Side-chain changes in a minibinder against an MmcQ-like protein

The target was an MmcQ-like protein from Rhodanobacteraceae.

Target sequence: MTSKQAHGLTAIQLDALCGKWPGVTRDIKWGADLVFSVGGKMFAVTPSDGSEGGRLSCKVADERFLELTDQPGVIPAPYMARAHWISITEPRRFSTAELEMFILDAYILVRAKLTKKLQAQLGELPTWKAKK

Starting binder sequence: MTRLERFQEYFDRLAAGRATREELEEVLRLIGGAMKQLHDMLGVDLPDSAYRPENITLLAAKDGTVTIELAGMVYPFTRKPAVNMVDFWLKSQ

Backbone model:
Amino acid sequence: MTSKQAHGLTAIQLDALCGKWPGVTRDIKWGADLVFSVGGKMFAVTPSDGSEGGRLSCKVADERFLELTDQPGVIPAPYMARAHWISITEPRRFSTAELEMFILDAYILVRAKLTKKLQAQLGELPTWKAKK
Amino acid sequence: MTRLERFQEYFDRLAAGRATREELEEVLRLIGGAMKQLHDMLGVDLPDSAYRPENITLLAAKDGTVTIELAGMVYPFTRKPAVNMVDFWLKSQ
């Protein structure tokens, strides 16, 4: 059963989801954003203090960018739209599971564009359903 | 004055329509550097020349927004995001 959240995934929940995935690092950038990266390439961003209603920005598949940004509460990510990033400005429109899948997909997409040497060093891809 | 403090002053003068040519060029150089840094972290594949001041078009709006056109995309900068991105880039140099 999916749970209803007022602000989507908190920074703590997001870190608990993806912080231990192979090669993930996290940093505060631009003064206030918690940024998750794999192999030095960003895949997800949220305000570190949970502001902006828990806004969640992430990489999406190139072919899904237009359909996703056509939905209410989803816009092209500021400054990052050329890379086909979206900002989910109203995360309450999505279930927790849907938000988690956005993040897993973003990690997989960004990791897949790293060098083959680096990808091999990272090992197996995480799976969302592995959580019990 | 630090380079970041000069950027803040020049950005404010530019947004008010009062920047000199040299101040405009410095604003573009700093924004271009910050955008290149962001795009590198995102994996955007553009030539380095796209981020040079001579290849960036800038418009200042009366509401204080500075709009940049870079490689065919438009980016509206307000003061705080601009300062934060430039600050982050300068600290990484």
């Amino acid at each position: 059963m999916t749970s209803k959240q007022a602000h989507g995934l908190t920074a703590i929940q997001l870190d608990a989801l993806c912080g231990k995935w192979p090669g993930v690092t996290r940093d505060i950038k631009w003064g206030a954003d918690l940024v998750f990266s794999v192999g030095g390439k960003m895949f997800a961003v949220t305000p570190s203090d949970g502001s902006e209603g828990g806004r969640l920005s992430c990489k999406v598949a190139d072919e899904r960018f237009l359909e996703l940004t056509d939905q209410p509460g989803v816009i092209p990510a500021p400054y990052m739209a050329r890379a086909h990033w979206i900002s989910i400005t109203e995360p309450r429109r999505f279930s927790t599971a849907e938000l988690e899948m956005f993040i897993l997909d973003a990690y997989i997409l960004v990791r897949a564009k790293l060098t083959k040497k680096l990808q091999a060093q990272l090992g197996e891809l995480p799976t969302w359903k592995a959580k019990k | 004055m630090t380079r970041l403090e000069r950027f803040q002053e020049y950005f404010d003068r530019l947004a008010a329509g009062r920047a000199t040519r040299e101040e405009l060029e410095e604003v573009l150089r700093l924004i271009g550097g910050a955008m290149k840094q962001l795009h590198d972290m995102l994996g955007v594949d553009l030539p380095d020349s796209a981020y040079r001041p001579e290849n960036i078009t800038l418009l200042a709006a009366k509401d204080g927004t500075v709009t940049i056109e870079l490689a065919g995309m438009v980016y509206p900068f307000t003061r705080k995001p601009a300062v934060n991105m430039v600050d982050f880039w300068l600290k990484s140099q």

All structures and binding effects described here were computed, and however reasonable they seem, none was measured.

The first candidate made two changes to the starting binder, which served as the baseline: p.Leu42Trp in helix 2 and p.Leu46Phe in the following loop. Leu42 had nestled among target Met42, Met80, Ala83 and Trp85, while Leu46 lay against target Arg82. Predicted binding was far weaker, and the complex could not be modelled reliably. Aromatic rings may have been too bulky here, though either change could have been responsible.

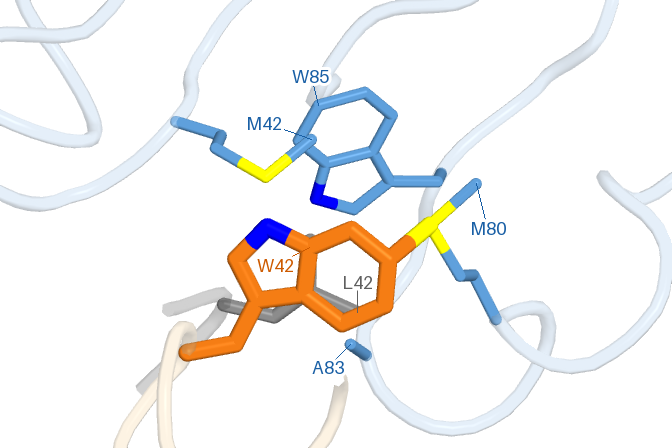
Binder p.Leu42Trp beside target Met42, Met80, Ala83 and Trp85, with the old side chain gray, the new one orange and target residues blue. Dashes in these pictures mark polar contacts in a single prediction; only those that persist from model to model count as bonds in the text.

Next came p.Leu38Glu in helix 2 and p.Thr78Ile in a loop. Leu38 had contacted target Trp30, Met42, Tyr79 and Met80, whereas Thr78 only grazed target Tyr79. This candidate was predicted to bind far worse, with no dependable placement on the target. The glutamate was the likelier cause, since burying a charge among aromatic and methionine side chains costs it favorable interactions with water.

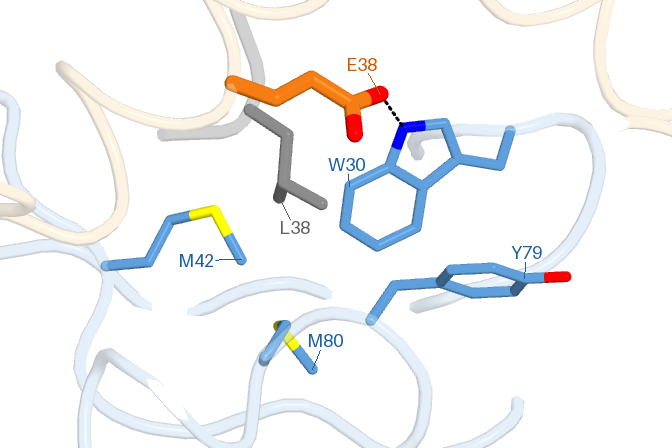
Binder p.Leu38Glu with target Trp30, Met42, Tyr79 and Met80.

The change p.His39Phe replaced a helix 2 histidine that had only brushed target Tyr79. Predicted affinity was much higher. The phenylalanine rested against target Arg82, probably because its nonpolar ring suited the arginine's aliphatic stem and flat, charged end. This candidate became the baseline.

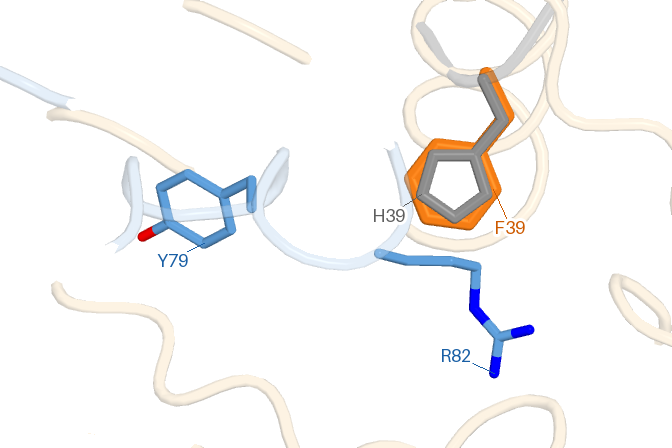
Binder p.His39Phe with target Tyr79 and Arg82.

In helix 2, Asp40 hydrogen-bonded through its backbone to target Lys41, and in strand 3, Tyr75 leaned on target Tyr79. Together, p.Asp40Ser and p.Tyr75Ala were predicted to be strongly deleterious. Ser40 kept the backbone bond, but Ala75 scarcely reached Tyr79. Binder Met73 picked up contact with that tyrosine, and binder Leu38 lost target Met42. Removing the aromatic ring was a plausible cause, as was losing a negative charge near the target lysine.

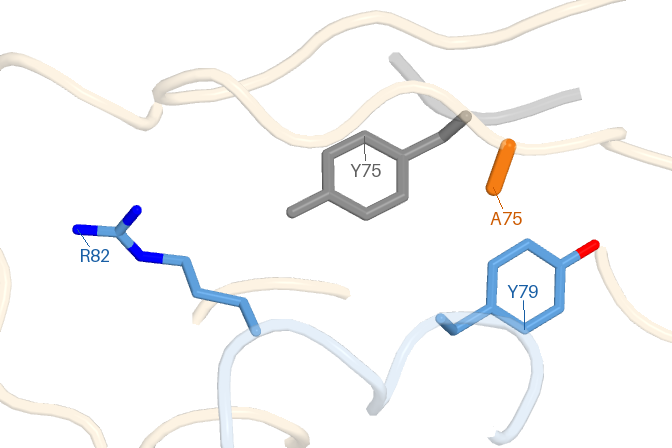
Binder p.Tyr75Ala with target Tyr79 and Arg82.

On its own, p.Leu38Arg altered the leucine lying among target Trp30, Met42, Tyr79 and Met80. The result was a far poorer predicted binder. Arginine still met the two aromatic residues but lost both methionines, while binder Met41 gained contact with target Trp30. A long, charged side chain apparently could not fill this nonpolar patch as leucine had.

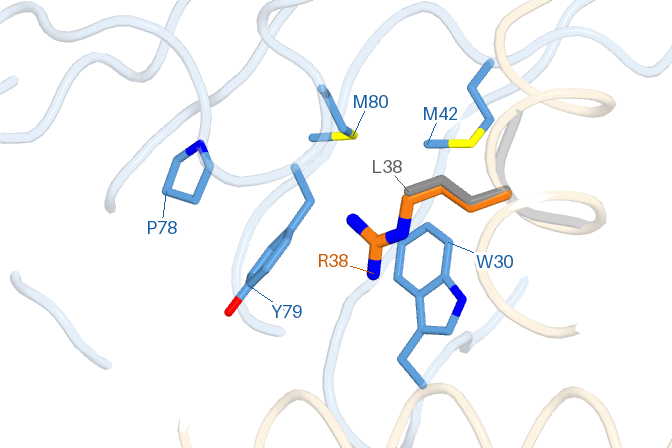
Binder p.Leu38Arg with target Trp30, Met42, Pro78, Tyr79 and Met80.

Another candidate paired p.Asp40Phe with p.Met41Gln in helix 2. Asp40 had its backbone bond to target Lys41; Met41 touched target Lys29 and Met42 and shared a backbone-to-backbone hydrogen bond with the latter. Predicted binding was much weaker. Both backbone bonds survived, and Gln41 even hydrogen-bonded to Lys29. However, binder Leu38 lost target Met42 and Met80, and binder Phe39 lost target Arg82, suggesting that the new bond could not make up for poorer packing nearby.

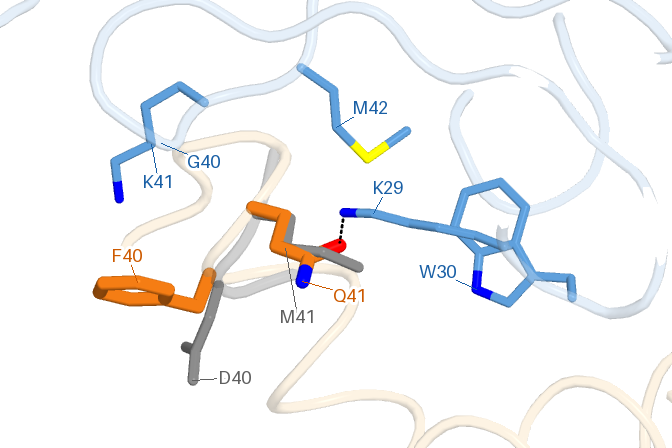
Binder p.Met41Gln and p.Asp40Phe with target Lys29, Trp30, Gly40, Lys41 and Met42.

The changes p.Leu42Gln and p.Leu46Asn put amides in place of the leucine among target Met42, Met80, Ala83 and Trp85 and the loop leucine that now only skimmed target Arg82. The candidate was predicted to bind far worse, and its bound structure was uncertain. Position 42 was the stronger suspect, because its largely nonpolar surroundings offered an amide few partners.

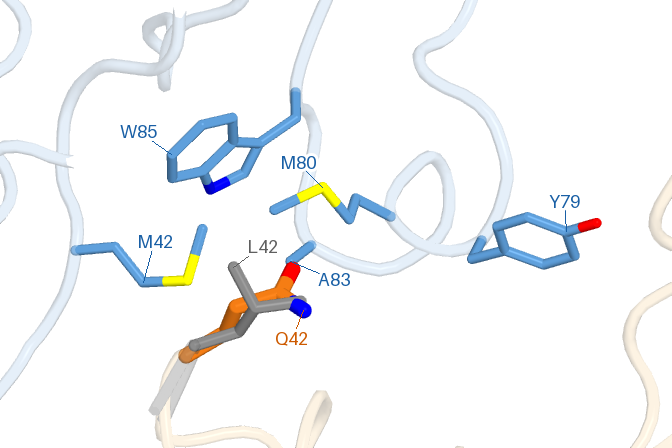
Binder p.Leu42Gln with target Met42, Tyr79, Met80, Ala83 and Trp85.

With p.Leu38Met and p.Asp40Ser, a candidate revisited the leucine on target Trp30, Met42, Tyr79 and Met80 and the aspartate bonded to target Lys41. Predicted affinity was far lower. Ser40 retained the backbone bond, but Met38 touched only Tyr79, and binder Phe39 came away from target Arg82. Leucine's branched shape may have mattered as well as its hydrophobicity, although the serine could also have contributed.

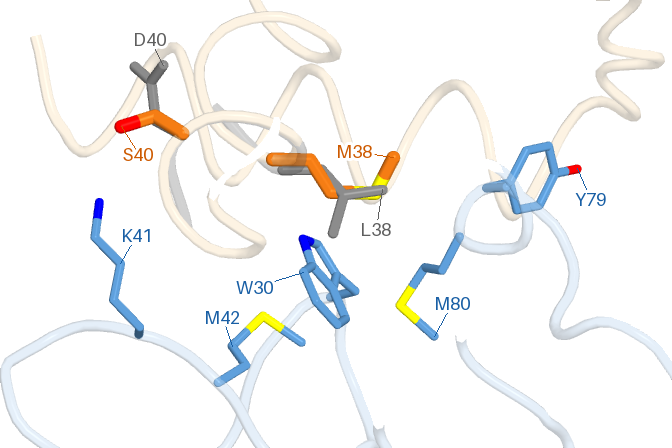
Binder p.Leu38Met and p.Asp40Ser with target Trp30, Lys41, Met42, Tyr79 and Met80.

Phe77 in strand 3 had rested on target Tyr79, and Met85 in helix 3 on target Trp30. Shortening both, through p.Phe77Ala and p.Met85Val, was predicted to be highly deleterious. No trustworthy complex emerged. The smaller side chains may have left those target rings poorly covered, or loosened the binder's own fold.

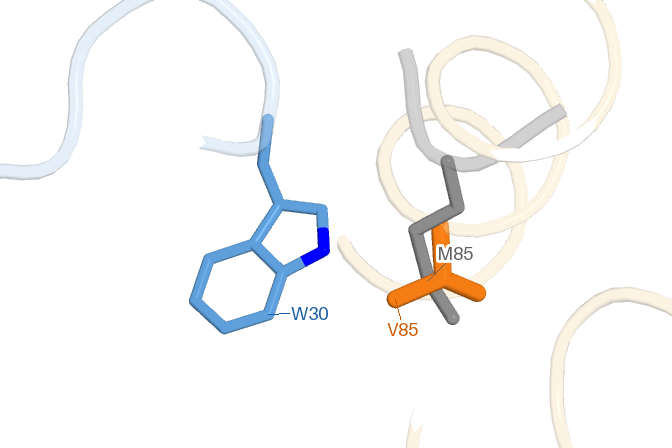
Binder p.Met85Val with target Trp30.

The single change p.Met85Gln then swapped that methionine on target Trp30 for a polar residue of similar length. This candidate was predicted to bind much worse and could not be positioned with confidence. Length alone seemed insufficient: the site probably needed a side chain both long and nonpolar.

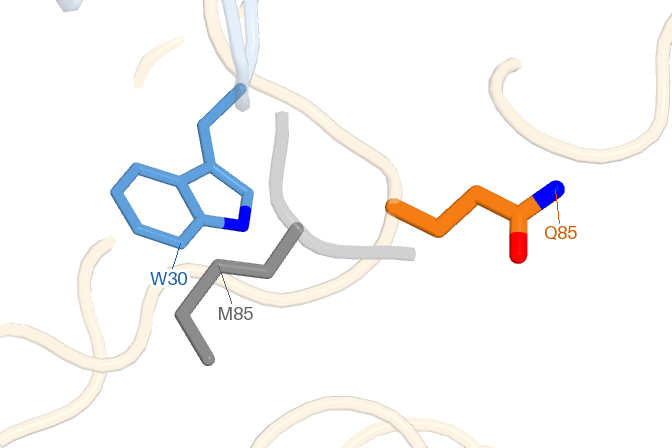
Binder p.Met85Gln, laid onto the earlier design's pose, with target Trp30.

A further candidate combined p.Leu42Ser, at the leucine among target Met42, Met80, Ala83 and Trp85, with p.Ala71Ser, at a loop residue whose backbone hydrogen-bonded to target Arg82. It was a much poorer predicted binder. Ser71 preserved that bond, but Ser42 made only glancing contact with Met42, Met80 and Ala83 and none with Trp85. Binder Leu38 also lost target Met42. An underfilled hydrophobic pocket was the likeliest explanation.

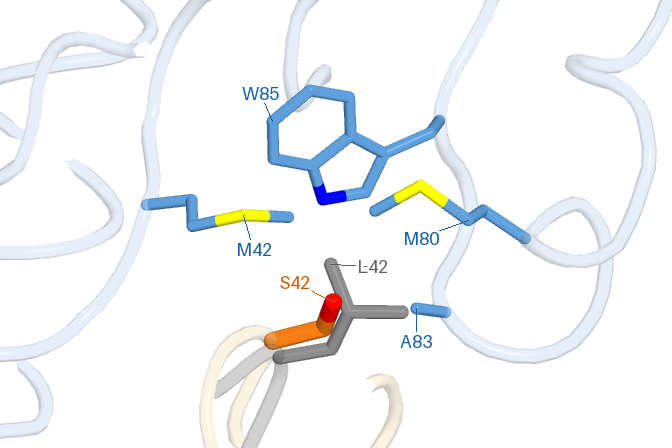
Binder p.Leu42Ser with target Met42, Met80, Ala83 and Trp85.

Neither Glu22 in helix 2 nor Ser49 in a loop had consistently touched the target. The pair p.Glu22Asp and p.Ser49Glu was predicted to be roughly neutral. The new acidic residues also stayed clear of the interface, which probably explained the tolerance, and the baseline was kept.

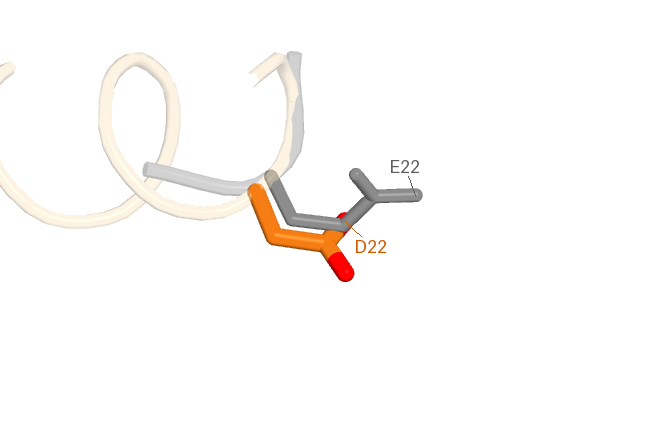
Binder p.Glu22Asp, with no target residue near enough to draw.

In helix 2, p.Leu38Lys and p.Phe39Met replaced the leucine on target Trp30, Met42, Tyr79 and Met80 and the ring on target Arg82. Predicted binding was far weaker, and the model offered no reliable contacts. A charge at position 38 was again a likely liability, perhaps compounded by the missing ring.

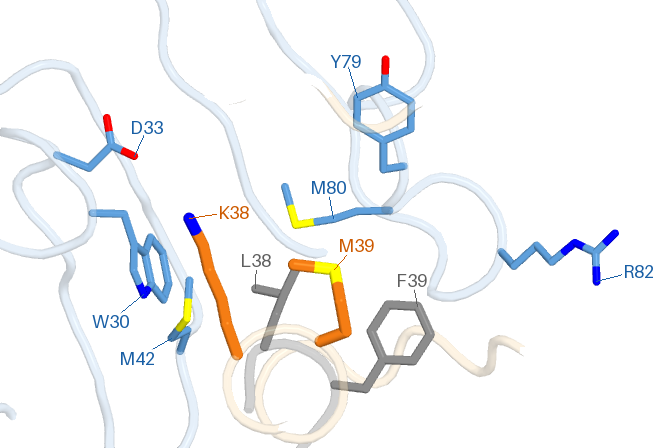
Binder p.Leu38Lys and p.Phe39Met with target Trp30, Asp33, Met42, Tyr79, Met80 and Arg82.

The change p.Arg6Leu affected a helix 1 residue with no lasting target contact. Predicted affinity was much lower, and the binder's placement became uncertain. The contacts did not explain this; an effect on the binder's own fold was possible.

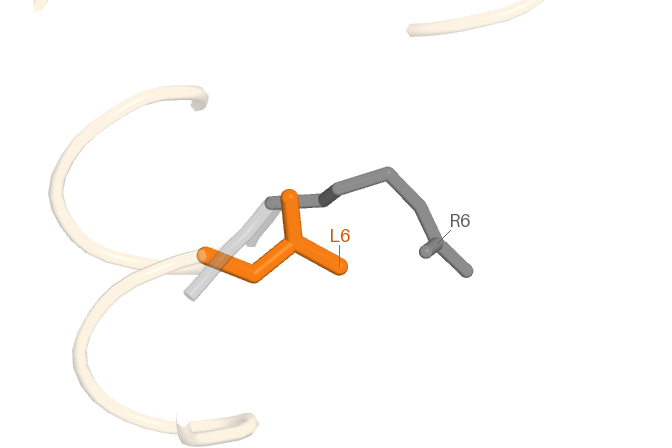
Binder p.Arg6Leu, with no target residue close enough to show.

Two strand positions changed in p.Thr65Ile and p.Met73Glu. Thr65, in strand 2, had no regular target contact, while Met73, in strand 3, lay against target Arg82. The candidate was predicted to bind better and became the baseline. Ile65 remained off the interface, and Glu73 still touched Arg82. That arginine gained hydrogen bonds to binder Tyr75 and the backbone of binder Leu70, although binder Leu38 lost target Met42. The negative charge may have helped position the arginine, or isoleucine may have steadied its strand; the two effects were not separated.

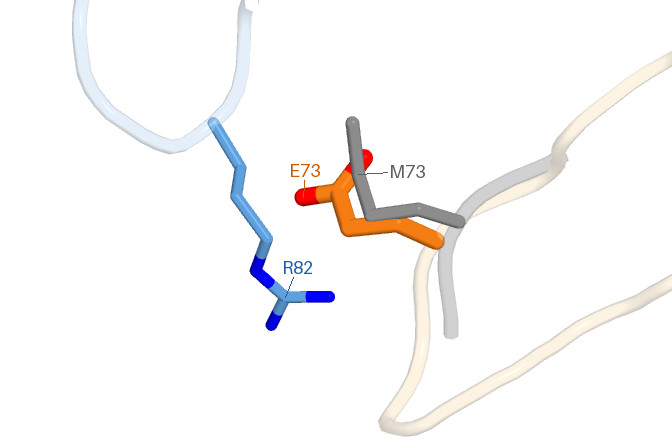
Binder p.Met73Glu with target Arg82.

A charge reversal, p.Arg21Glu, fell on a helix 2 residue that had no persistent contact with the target. Predicted binding was essentially unchanged, and the baseline stood. The glutamate made no regular contact either, so its charge probably mattered little there.

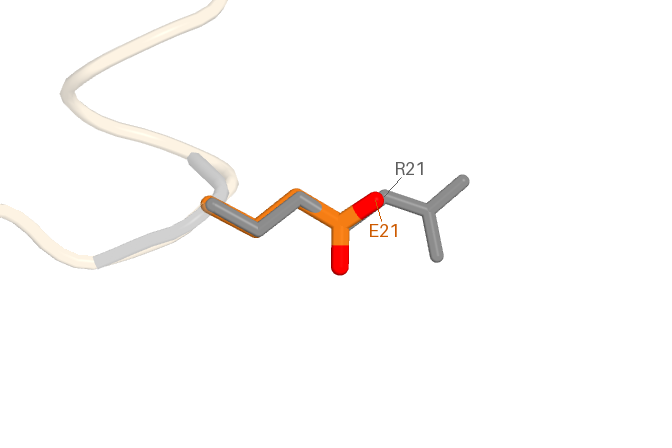
Binder p.Arg21Glu, with no target residue within drawing range.

In helix 3, p.Pro81Val replaced a proline touching target Tyr79, and p.Phe88Thr a ring lying on target Lys29 and Trp30. The pair was predicted to be beneficial and was carried into the baseline. Both new residues kept those contacts, and Thr88 added a hydrogen bond to the backbone of Trp30. Binder Leu38 regained target Met42 and binder Met85 settled back onto target Trp30, while the bond from binder Leu70 to target Arg82 disappeared. Threonine's hydroxyl may have anchored this edge of the interface, though valine could also have improved the helix's fit.

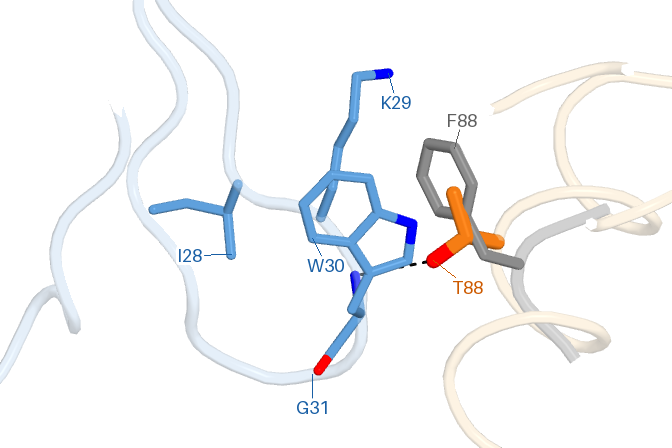
Binder p.Phe88Thr with target Ile28, Lys29, Trp30 and Gly31.

Pro76 in strand 3 had hydrogen-bonded through its backbone to target Tyr79. With p.Pro76Thr, predicted affinity stayed about the same, so the change was not kept. Threonine made the same bond, suggesting that the backbone mattered more here than the side chain.

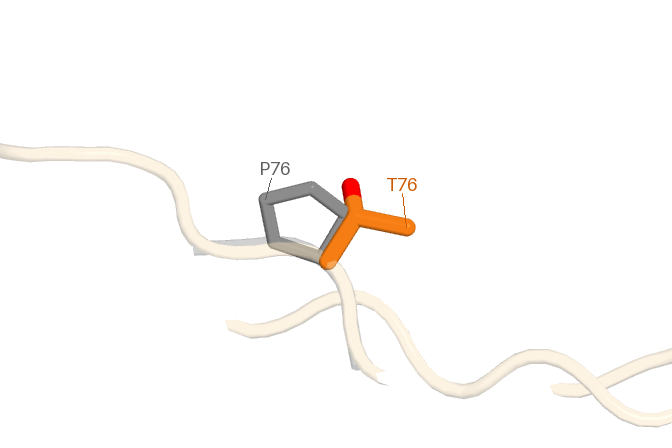
Binder p.Pro76Thr, with no target residue drawn.

The best design overall carried p.His39Phe, p.Thr65Ile, p.Met73Glu, p.Pro81Val and p.Phe88Thr. It was predicted to bind far better than the starting binder, with a confidently modelled interface.

Final binder sequence: MTRLERFQEYFDRLAAGRATREELEEVLRLIGGAMKQLFDMLGVDLPDSAYRPENITLLAAKDGIVTIELAGEVYPFTRKVAVNMVDTWLKSQ

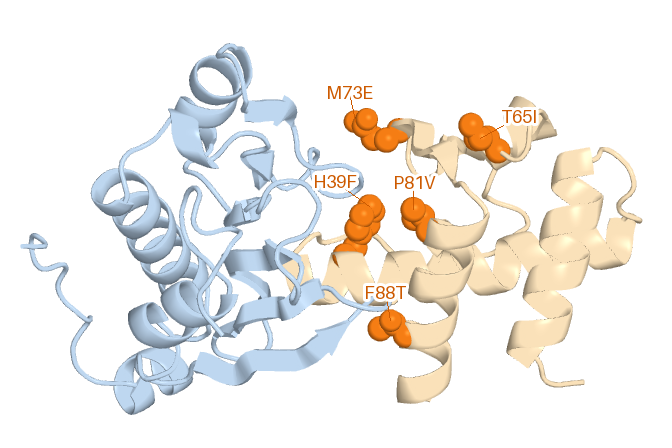
The whole final complex, with the target pale blue, the binder pale orange and side chains that differ from the start shown as orange spheres.

For this target, the predictions favored a closely fitted nonpolar center: binder Leu38 on target Trp30, Met42 and Met80, and binder Leu42 among target Met42, Met80, Ala83 and Trp85. Beside them, binder Met41 covered target Lys29 and Met42. Target Tyr79 was best served by aromatic residues at binder positions 75 and 77, with Val81 alongside. Target Trp30 favored a long nonpolar residue at binder position 85, with hydrogen bonds to its backbone from binder Asn84 and Thr88.

Around target Arg82, the clearest predicted gain came from binder Phe39, with Val44 and a hydrogen bond from Tyr75 also engaging that side chain or its backbone. Glu73 and Ile65 were favored only as a pair, as were Val81 and Thr88, and Glu73 was not among the final model's contacts. The backbones of binder residues 40, 41, 71 and 76 supplied hydrogen bonds that survived substitution, but keeping them did not ensure good predicted binding.

The predictions argued against charge at binder position 38, a polar residue at 85 and leucine in place of Arg6, even though that arginine lay off the interface. On the less certain evidence of paired changes, they also disfavored methionine at 38, bulky or polar residues at 42, trimming the rings at 75 and 77, and replacing Asp40 or Met41.